Biochemist: The target is a PhnB-like domain-containing protein from Bacillota.

Target sequence: MITPYLTFNGNCKDALNFYRAVFHCDEPKVLPYGDYMPEGSKTPPELLRTWVMHAEMVICGTNVWFADEAAPPKNGDNIKLTATVPTGKEATAIFDTLCAGGEVTLPPTETFYSVFHAAVTDKFGVNWNVVAEEMPKQVEG

Starting minibinder: HSSGAEEAEREALKKRIREIMVRIMVHFLDRPELTEAHPELKMLIARFMKYAEEEDDEGLRSVLRALRELEEEVAQ

The two are predicted to dock like this:
Amino acid sequence: MITPYLTFNGNCKDALNFYRAVFHCDEPKVLPYGDYMPEGSKTPPELLRTWVMHAEMVICGTNVWFADEAAPPKNGDNIKLTATVPTGKEATAIFDTLCAGGEVTLPPTETFYSVFHAAVTDKFGVNWNVVAEEMPKQVEG
Amino acid sequence: HSSGAEEAEREALKKRIREIMVRIMVHFLDRPELTEAHPELKMLIARFMKYAEEEDDEGLRSVLRALRELEEEVAQ
């Protein structure tokens, strides 16, 4: 089993809320850092209060891990998460919200294998394909 | 089934584990290069959540031991 692990630099909670809204996910399992502050720490208490130590959310049937890390993520373009959903209508709705604040890398298009394929680097730097399982009707004929 | 004493001990163990994780993250915030040097922290956190949910006391103790070693290493 392979588990996608998405990392952030203090905005993981925002990302969880965003993906939950985009994909209509059940409530994620979240382990926060909490309010504990070690003696002599230079870290502001509010910083860790909003940080996510570990979270898990099921997106399109796949469990995905989330966390905040001390170092900023380094985003490339060689790994993409492919969200496959049943219909073109669902794919359109997901993509319209997923691409907000991001950079569309493949505008929505019909292909021989799907009524909807699009790609985006979202506002958190995560690369996605969105693909409908629904086939073009001309292929059926 | 766990007894009241076992349940109290498990909660104390989980608290100790969480506090060590916070202390290690504070070190990582001070020295961000430690994040890439110590990828085991993320795996230990994930295992902690699993073992806590399963009430696996031996798993929790193994995570505690590993976190203590990691804390000693990053505090140097």

Structural biologist: All structures and effects on binding here are computed, not measured.

Biochemist: What happens with histidine in place of the binder's Arg18 and asparagine in place of its Lys42?

Structural biologist: The pair ranks far better and becomes the working design. Arg18 lies against target Leu31 and hydrogen-bonds to the Pro32 backbone; histidine bonds to the backbones of both Pro32 and Tyr33 and touches Met53. Asn42 trades a salt bridge with target Glu69 for hydrogen bonds to Glu69 and Tyr5. Shorter polar side chains may fit these sites more closely, though neither mutation is isolated.

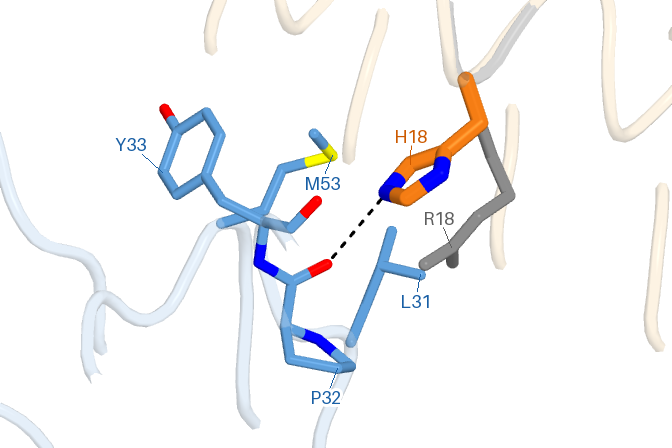
Histidine in place of Arg18, with the old side chain gray, the new one orange, and target Leu31, Pro32, Tyr33 and Met53 blue. Dashes in these pictures mark polar contacts in a single prediction; some don't hold up in repeat predictions, and the text doesn't count them.

Biochemist: And methionine in place of Lys14, with glutamine in place of His38?

Structural biologist: That is predicted to strengthen binding, and both are kept. Position 14 has no steady target contact either way. Neither does His38, but Gln38 reaches target Glu69 and hydrogen-bonds to the Ala70 backbone, making it the likelier contributor. Elsewhere, binder Asp30 gains a hydrogen bond to target Thr43, while Asn42 loses its bond to Tyr5.

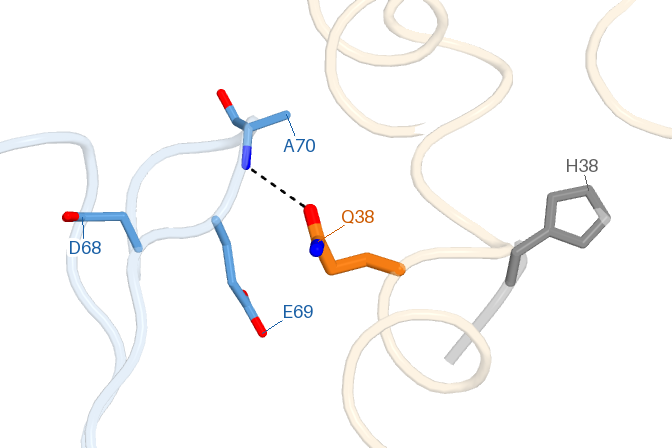
Glutamine in place of His38 near target Asp68, Glu69 and Ala70, with the old binder laid onto the new pose.

Biochemist: What about arginine in place of Glu40 and histidine in place of Leu41?

Structural biologist: They rank about the same, so the working design stands. Position 40 makes no lasting target contact, and either residue at 41 only grazes target Tyr33.

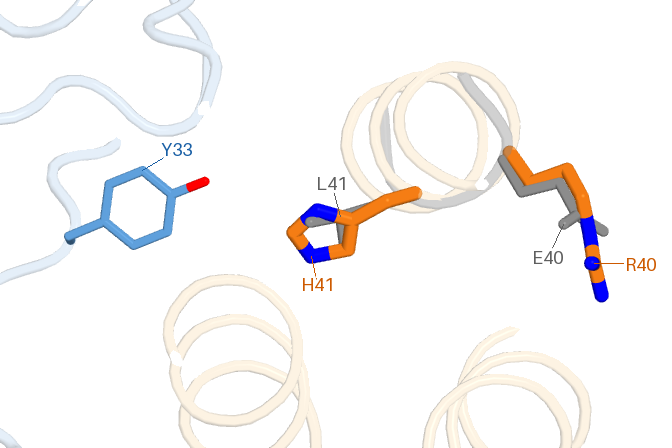
Histidine in place of Leu41 and arginine in place of Glu40, with target Tyr33.

Biochemist: Tyrosine in place of His18, and glutamate in place of Asp30?

Structural biologist: This step is predicted to be harmless, but is not adopted. Tyrosine keeps the backbone bond to target Tyr33 and loses the one to Pro32. The longer Glu30 adds hydrogen bonds to the target loop at Ser41 and Lys42. The changes may offset each other, or both may matter little.

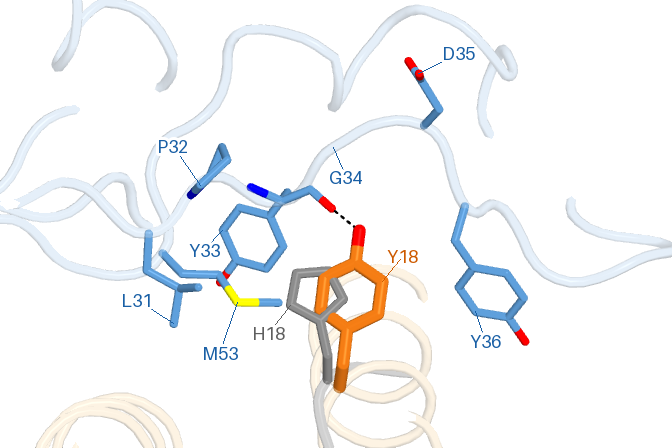
Tyrosine in place of His18, near target Pro32, Tyr33, Tyr36 and Met53.

Biochemist: How about valine in place of His18 and leucine in place of Val26?

Structural biologist: The variant is expected to be a weaker binder. Valine touches target Tyr36 and Met53, but its side chain cannot form histidine's hydrogen bonds. Leu26 extends its contacts beyond target Met37 and Pro38 to Thr43 and Leu48, while binder Asp30 loses its bond to Thr43. The missing polar contacts may outweigh the added packing.

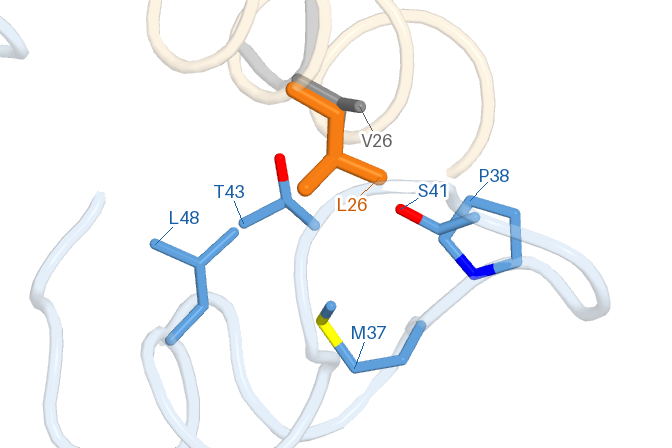
Leucine in place of Val26, near target Met37, Pro38, Thr43 and Leu48.

Biochemist: What comes of methionine in place of Arg23 and tyrosine in place of Asn42?

Structural biologist: They rank far worse. In the working design, Arg23 hydrogen-bonds to target Tyr36, and Asn42 to target Glu69. The variant cannot be placed reliably on the target, so its contacts are unknown, and crowding by tyrosine is only a guess.

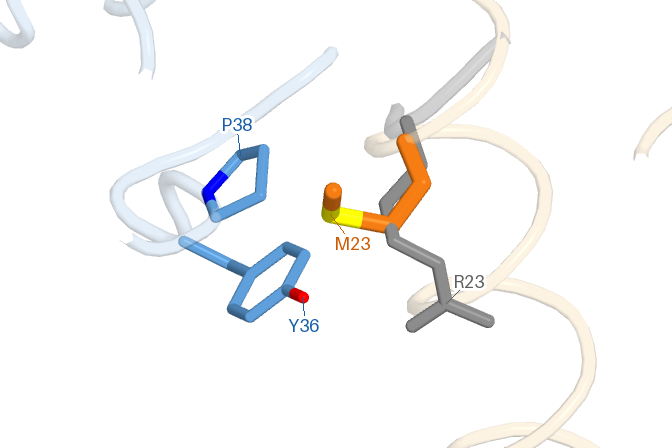
Methionine in place of Arg23 near target Tyr36 and Pro38, with the variant laid onto the earlier design's pose.

Biochemist: And leucine in place of His18, with arginine in place of Leu29?

Structural biologist: That scores below the working design. Leu18 meets target Leu31, Tyr36 and Met53 without bonding to the backbone. Leu29 sits among target Leu48, Trp51 and Ala70; arginine keeps only Trp51 of these and picks up Leu47. A charge may suit this nonpolar patch poorly.

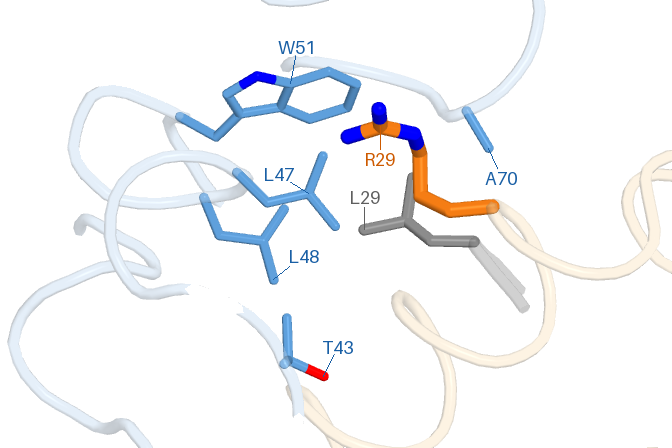
Arginine in place of Leu29, near target Leu47, Leu48, Trp51 and Ala70.

Biochemist: Suppose tyrosine in place of His18 comes with phenylalanine in place of Leu29?

Structural biologist: Together they are predicted to weaken binding. Tyr18 again lacks the bond to target Pro32. Phe29 loses target Ala70, and binder Met25 loses target Leu48. Since Tyr18 is tolerated alongside Glu30, suspicion falls on the bulky ring at 29, although Glu30 could be masking a cost in that pairing.

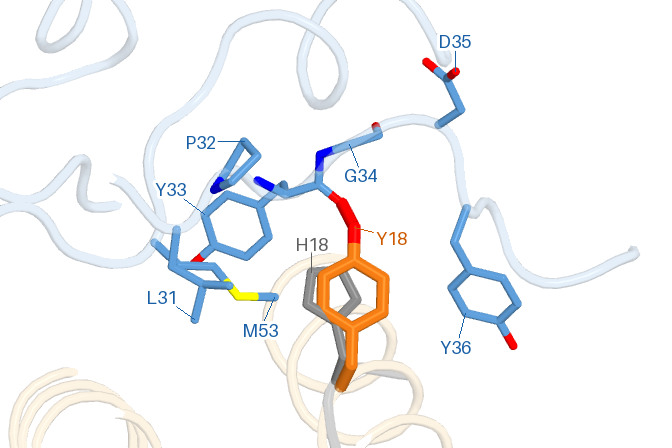
Tyrosine in place of His18, with target Pro32, Tyr33 and Met53.

Biochemist: Isoleucine in place of His18 and leucine in place of Asn42?

Structural biologist: This is expected to be a much weaker binder. Ile18 only brushes target Leu31 and Met53. Leu42 still rests against target Tyr5 and Glu69, but although close to asparagine in size, it offers the carboxylate no hydrogen bond. Losing polar anchors on both helices plausibly explains the drop.

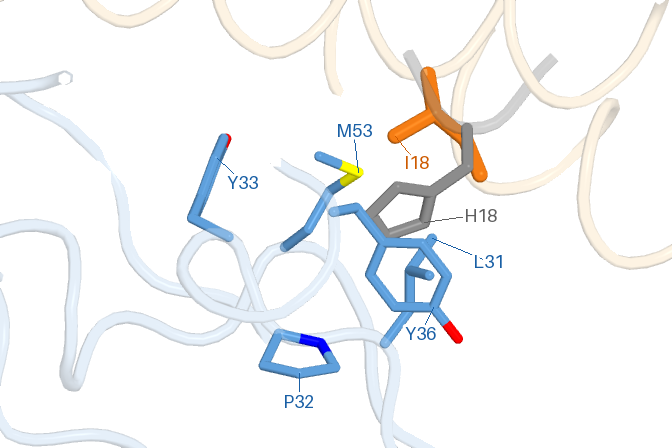
Isoleucine in place of His18, near target Leu31, Pro32, Tyr33 and Met53.

Biochemist: What about alanine in place of both Met21 and Ile45?

Structural biologist: That ranks better and becomes the working design. Both alanines, one on each helix, still touch target Met53, though position 45 gives up His54. Binder Val22, Ala46 and Met49 gain contacts with target Tyr33, His54 and Val30, respectively, while some contacts with Tyr36 and Met37 disappear. Less bulk around Met53 may let the helices settle against the target's strands.

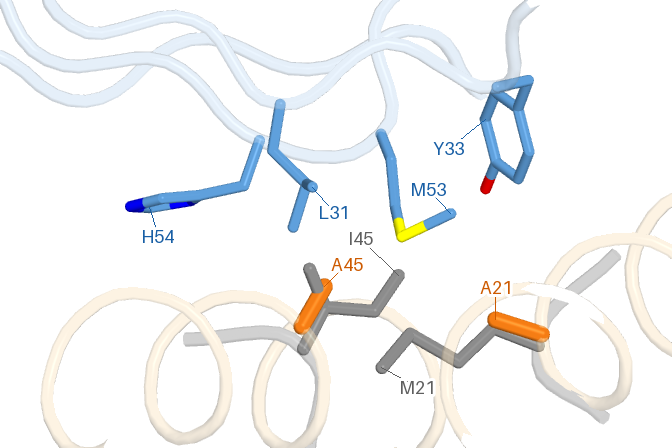
Alanine in place of Ile45 and Met21, near target Leu31, Tyr33, Met53 and His54.

Biochemist: Then leucine in place of Ala21 and proline in place of Phe28?

Structural biologist: The step is predicted to be very harmful. Leu21 keeps target Met53, and Pro28 rests on Ala70, which phenylalanine only skims. However, binder Met25 loses target Trp51, Glu69 and Ala70. Proline may distort the first helix, and renewed bulk at 21 could contribute.

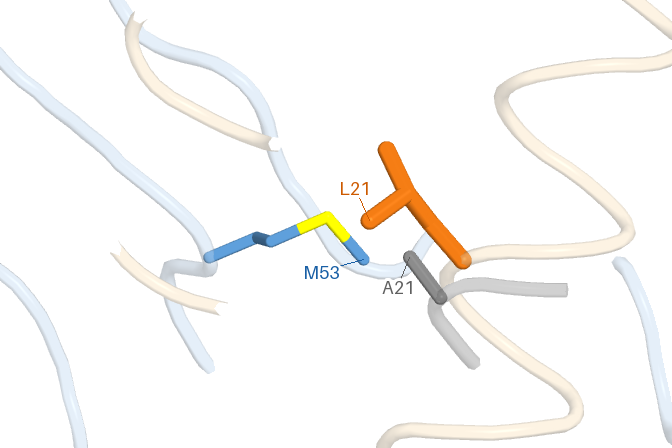
Leucine in place of Ala21, beside target Met53.

Biochemist: Serine in place of Thr35, with leucine in place of Phe48?

Structural biologist: They score level with the working design and are not kept. Serine, like threonine, makes only glancing contact with target Ala70 and Ala71. Leucine preserves the contact with target Leu31, suggesting that position 48 does not need a ring.

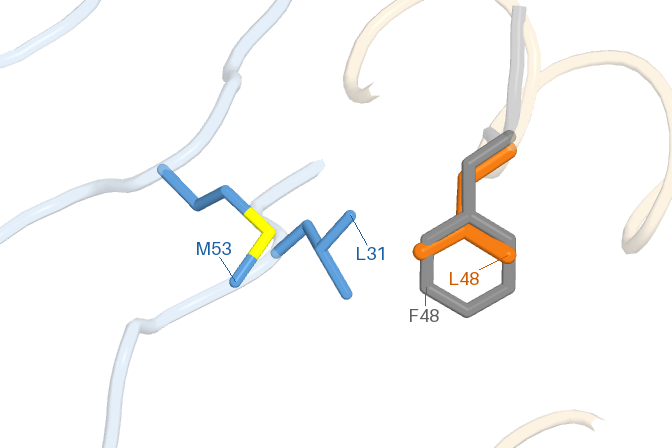
Leucine in place of Phe48, near target Leu31 and Met53.

Biochemist: How do isoleucine in place of Asn42 and leucine in place of Ala46 fare?

Structural biologist: They score far below the working design. Ile42 stays against target Tyr5 and Glu69 but loses the hydrogen bond. Leu46 touches target His54 and Trp65 as alanine does, while binder Met43 loses Trp65. The missing bond, crowding at 46, or both could be responsible.

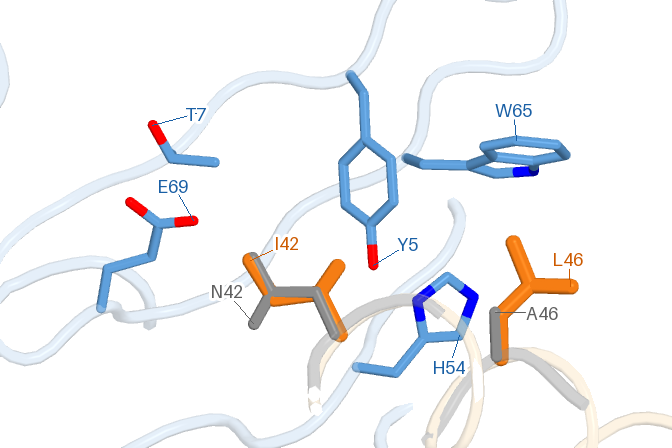
Isoleucine in place of Asn42 and leucine in place of Ala46, near target Tyr5, His54, Trp65 and Glu69.

Biochemist: And leucine in place of Ala45, with isoleucine in place of Met49?

Structural biologist: That ranks worse. Flexible Met49 spans target Lys29, Val30, Leu31, His54 and Glu56, whereas the shorter, branched isoleucine reaches only Lys29 and His54. Leu45 keeps target Met53, but binder Ala46 loses His54, perhaps because the added bulk lifts the helix.

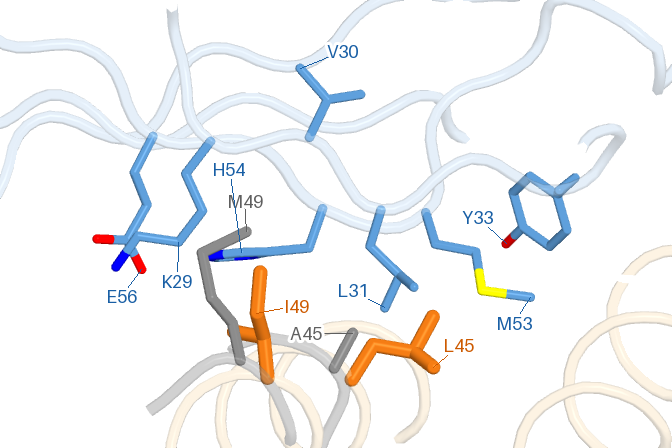
Isoleucine in place of Met49 and leucine in place of Ala45, near target Lys29, Leu31, Met53 and His54.

Biochemist: Glutamate in place of His18 and tyrosine in place of Leu29?

Structural biologist: These mutations are predicted to be harmful. Glutamate, unable to donate hydrogen bonds when charged, loses the backbone bonds and scarcely reaches target Leu31 and Met53. Tyr29 keeps target Trp51 but exchanges Leu48 and Ala70 for Thr43, suggesting a poorer fit to that patch.

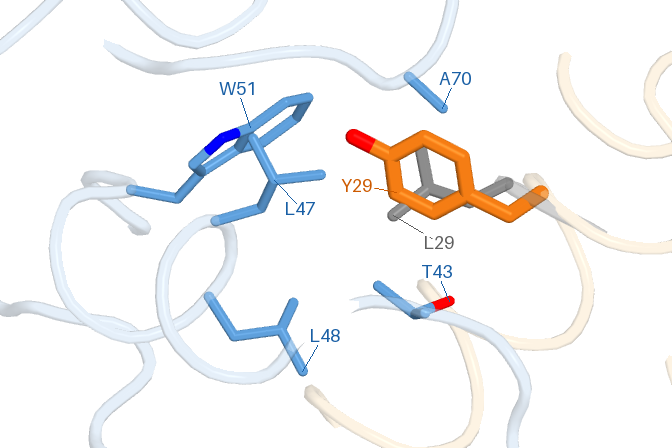
Tyrosine in place of Leu29, near target Thr43, Leu48, Trp51 and Ala70.

Biochemist: What of isoleucine in place of Met43 and serine in place of Ala45?

Structural biologist: The ranking hardly moves, and the working design stays. Met43 lies against target Tyr5 and Trp65, while isoleucine just grazes Trp65, so that packing seems dispensable. Serine, still small, keeps target Met53.

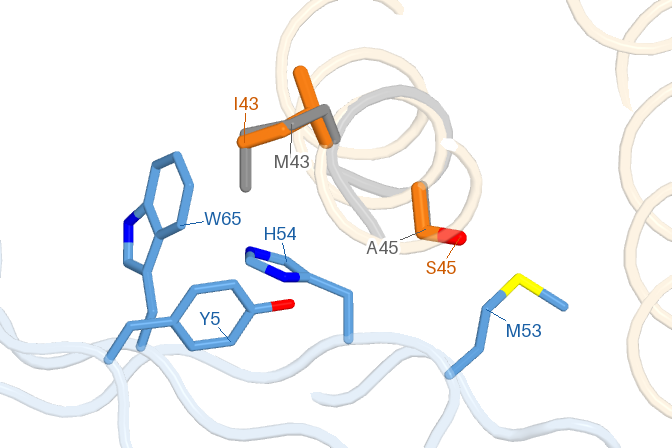
Serine in place of Ala45 and isoleucine in place of Met43, near target Tyr5, Met53 and Trp65.

Biochemist: And arginine in place of both Gln38 and Met49?

Structural biologist: That is predicted to weaken binding greatly. Arg38 bonds to the target backbone at Asp68 instead of Ala70. Arg49 forms a salt bridge with target Glu56, but loses Val30 and Leu31 and brings its positive charge close to Lys29. Repulsion and lost packing may outweigh the bridge, though Arg38 could share the blame.

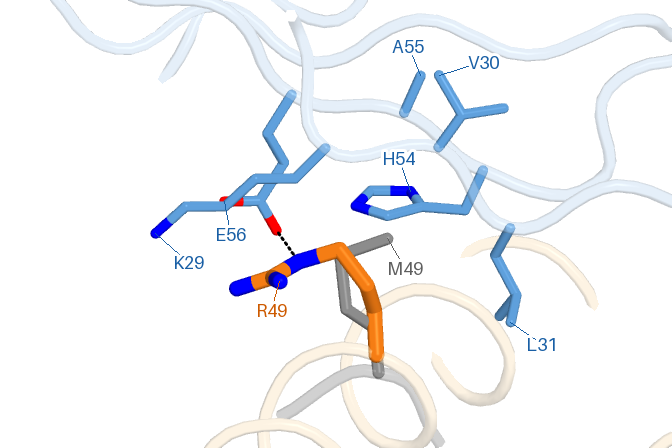
Arginine in place of Met49, near target Lys29, Val30, Leu31 and Glu56.

Biochemist: Which design comes out best overall?

Structural biologist: The one carrying Met14, His18, Ala21, Gln38, Asn42 and Ala45. It ranks far better than the start, and its interface is confidently predicted.

Its sequence: HSSGAEEAEREALMKRIHEIAVRIMVHFLDRPELTEAQPELNMLAARFMKYAEEEDDEGLRSVLRALRELEEEVAQ

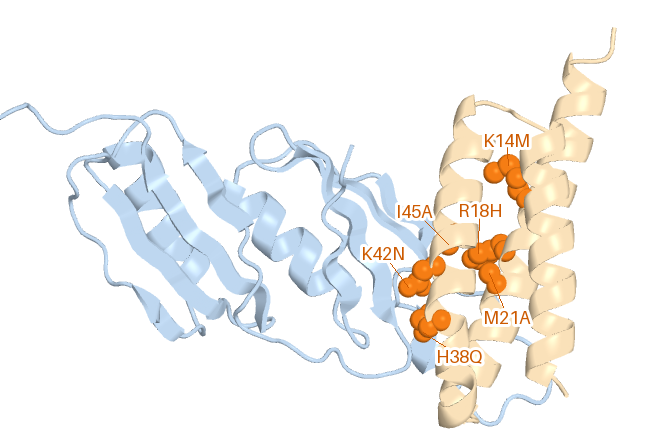
The final complex, with the target pale blue, the binder pale orange, and side chains that differ from the start as orange spheres.

Biochemist: So what does this target want from a binder?

Structural biologist: The predictions favor well-placed hydrogen bonds: binder His18 to the target backbone at Pro32 and Tyr33, Asn42 to Glu69, and Gln38 to the Ala70 backbone. They favor small residues at binder positions 21, 45 and probably 46, over target Met53 and His54. Nonpolar packing comes from binder Met25 and Leu29 around target Leu48, Trp51 and Ala70, and from binder Met49 across the strands. Binder positions 35, 40, 41, 43 and 48 look more forgiving.

The predictions argue against aliphatic or acidic residues at 18, hydrophobic ones at 42, aromatic rings or arginine at 29, isoleucine or arginine at 49, and proline at 28. Because the mutations come in pairs, each preference for a single position remains an inference.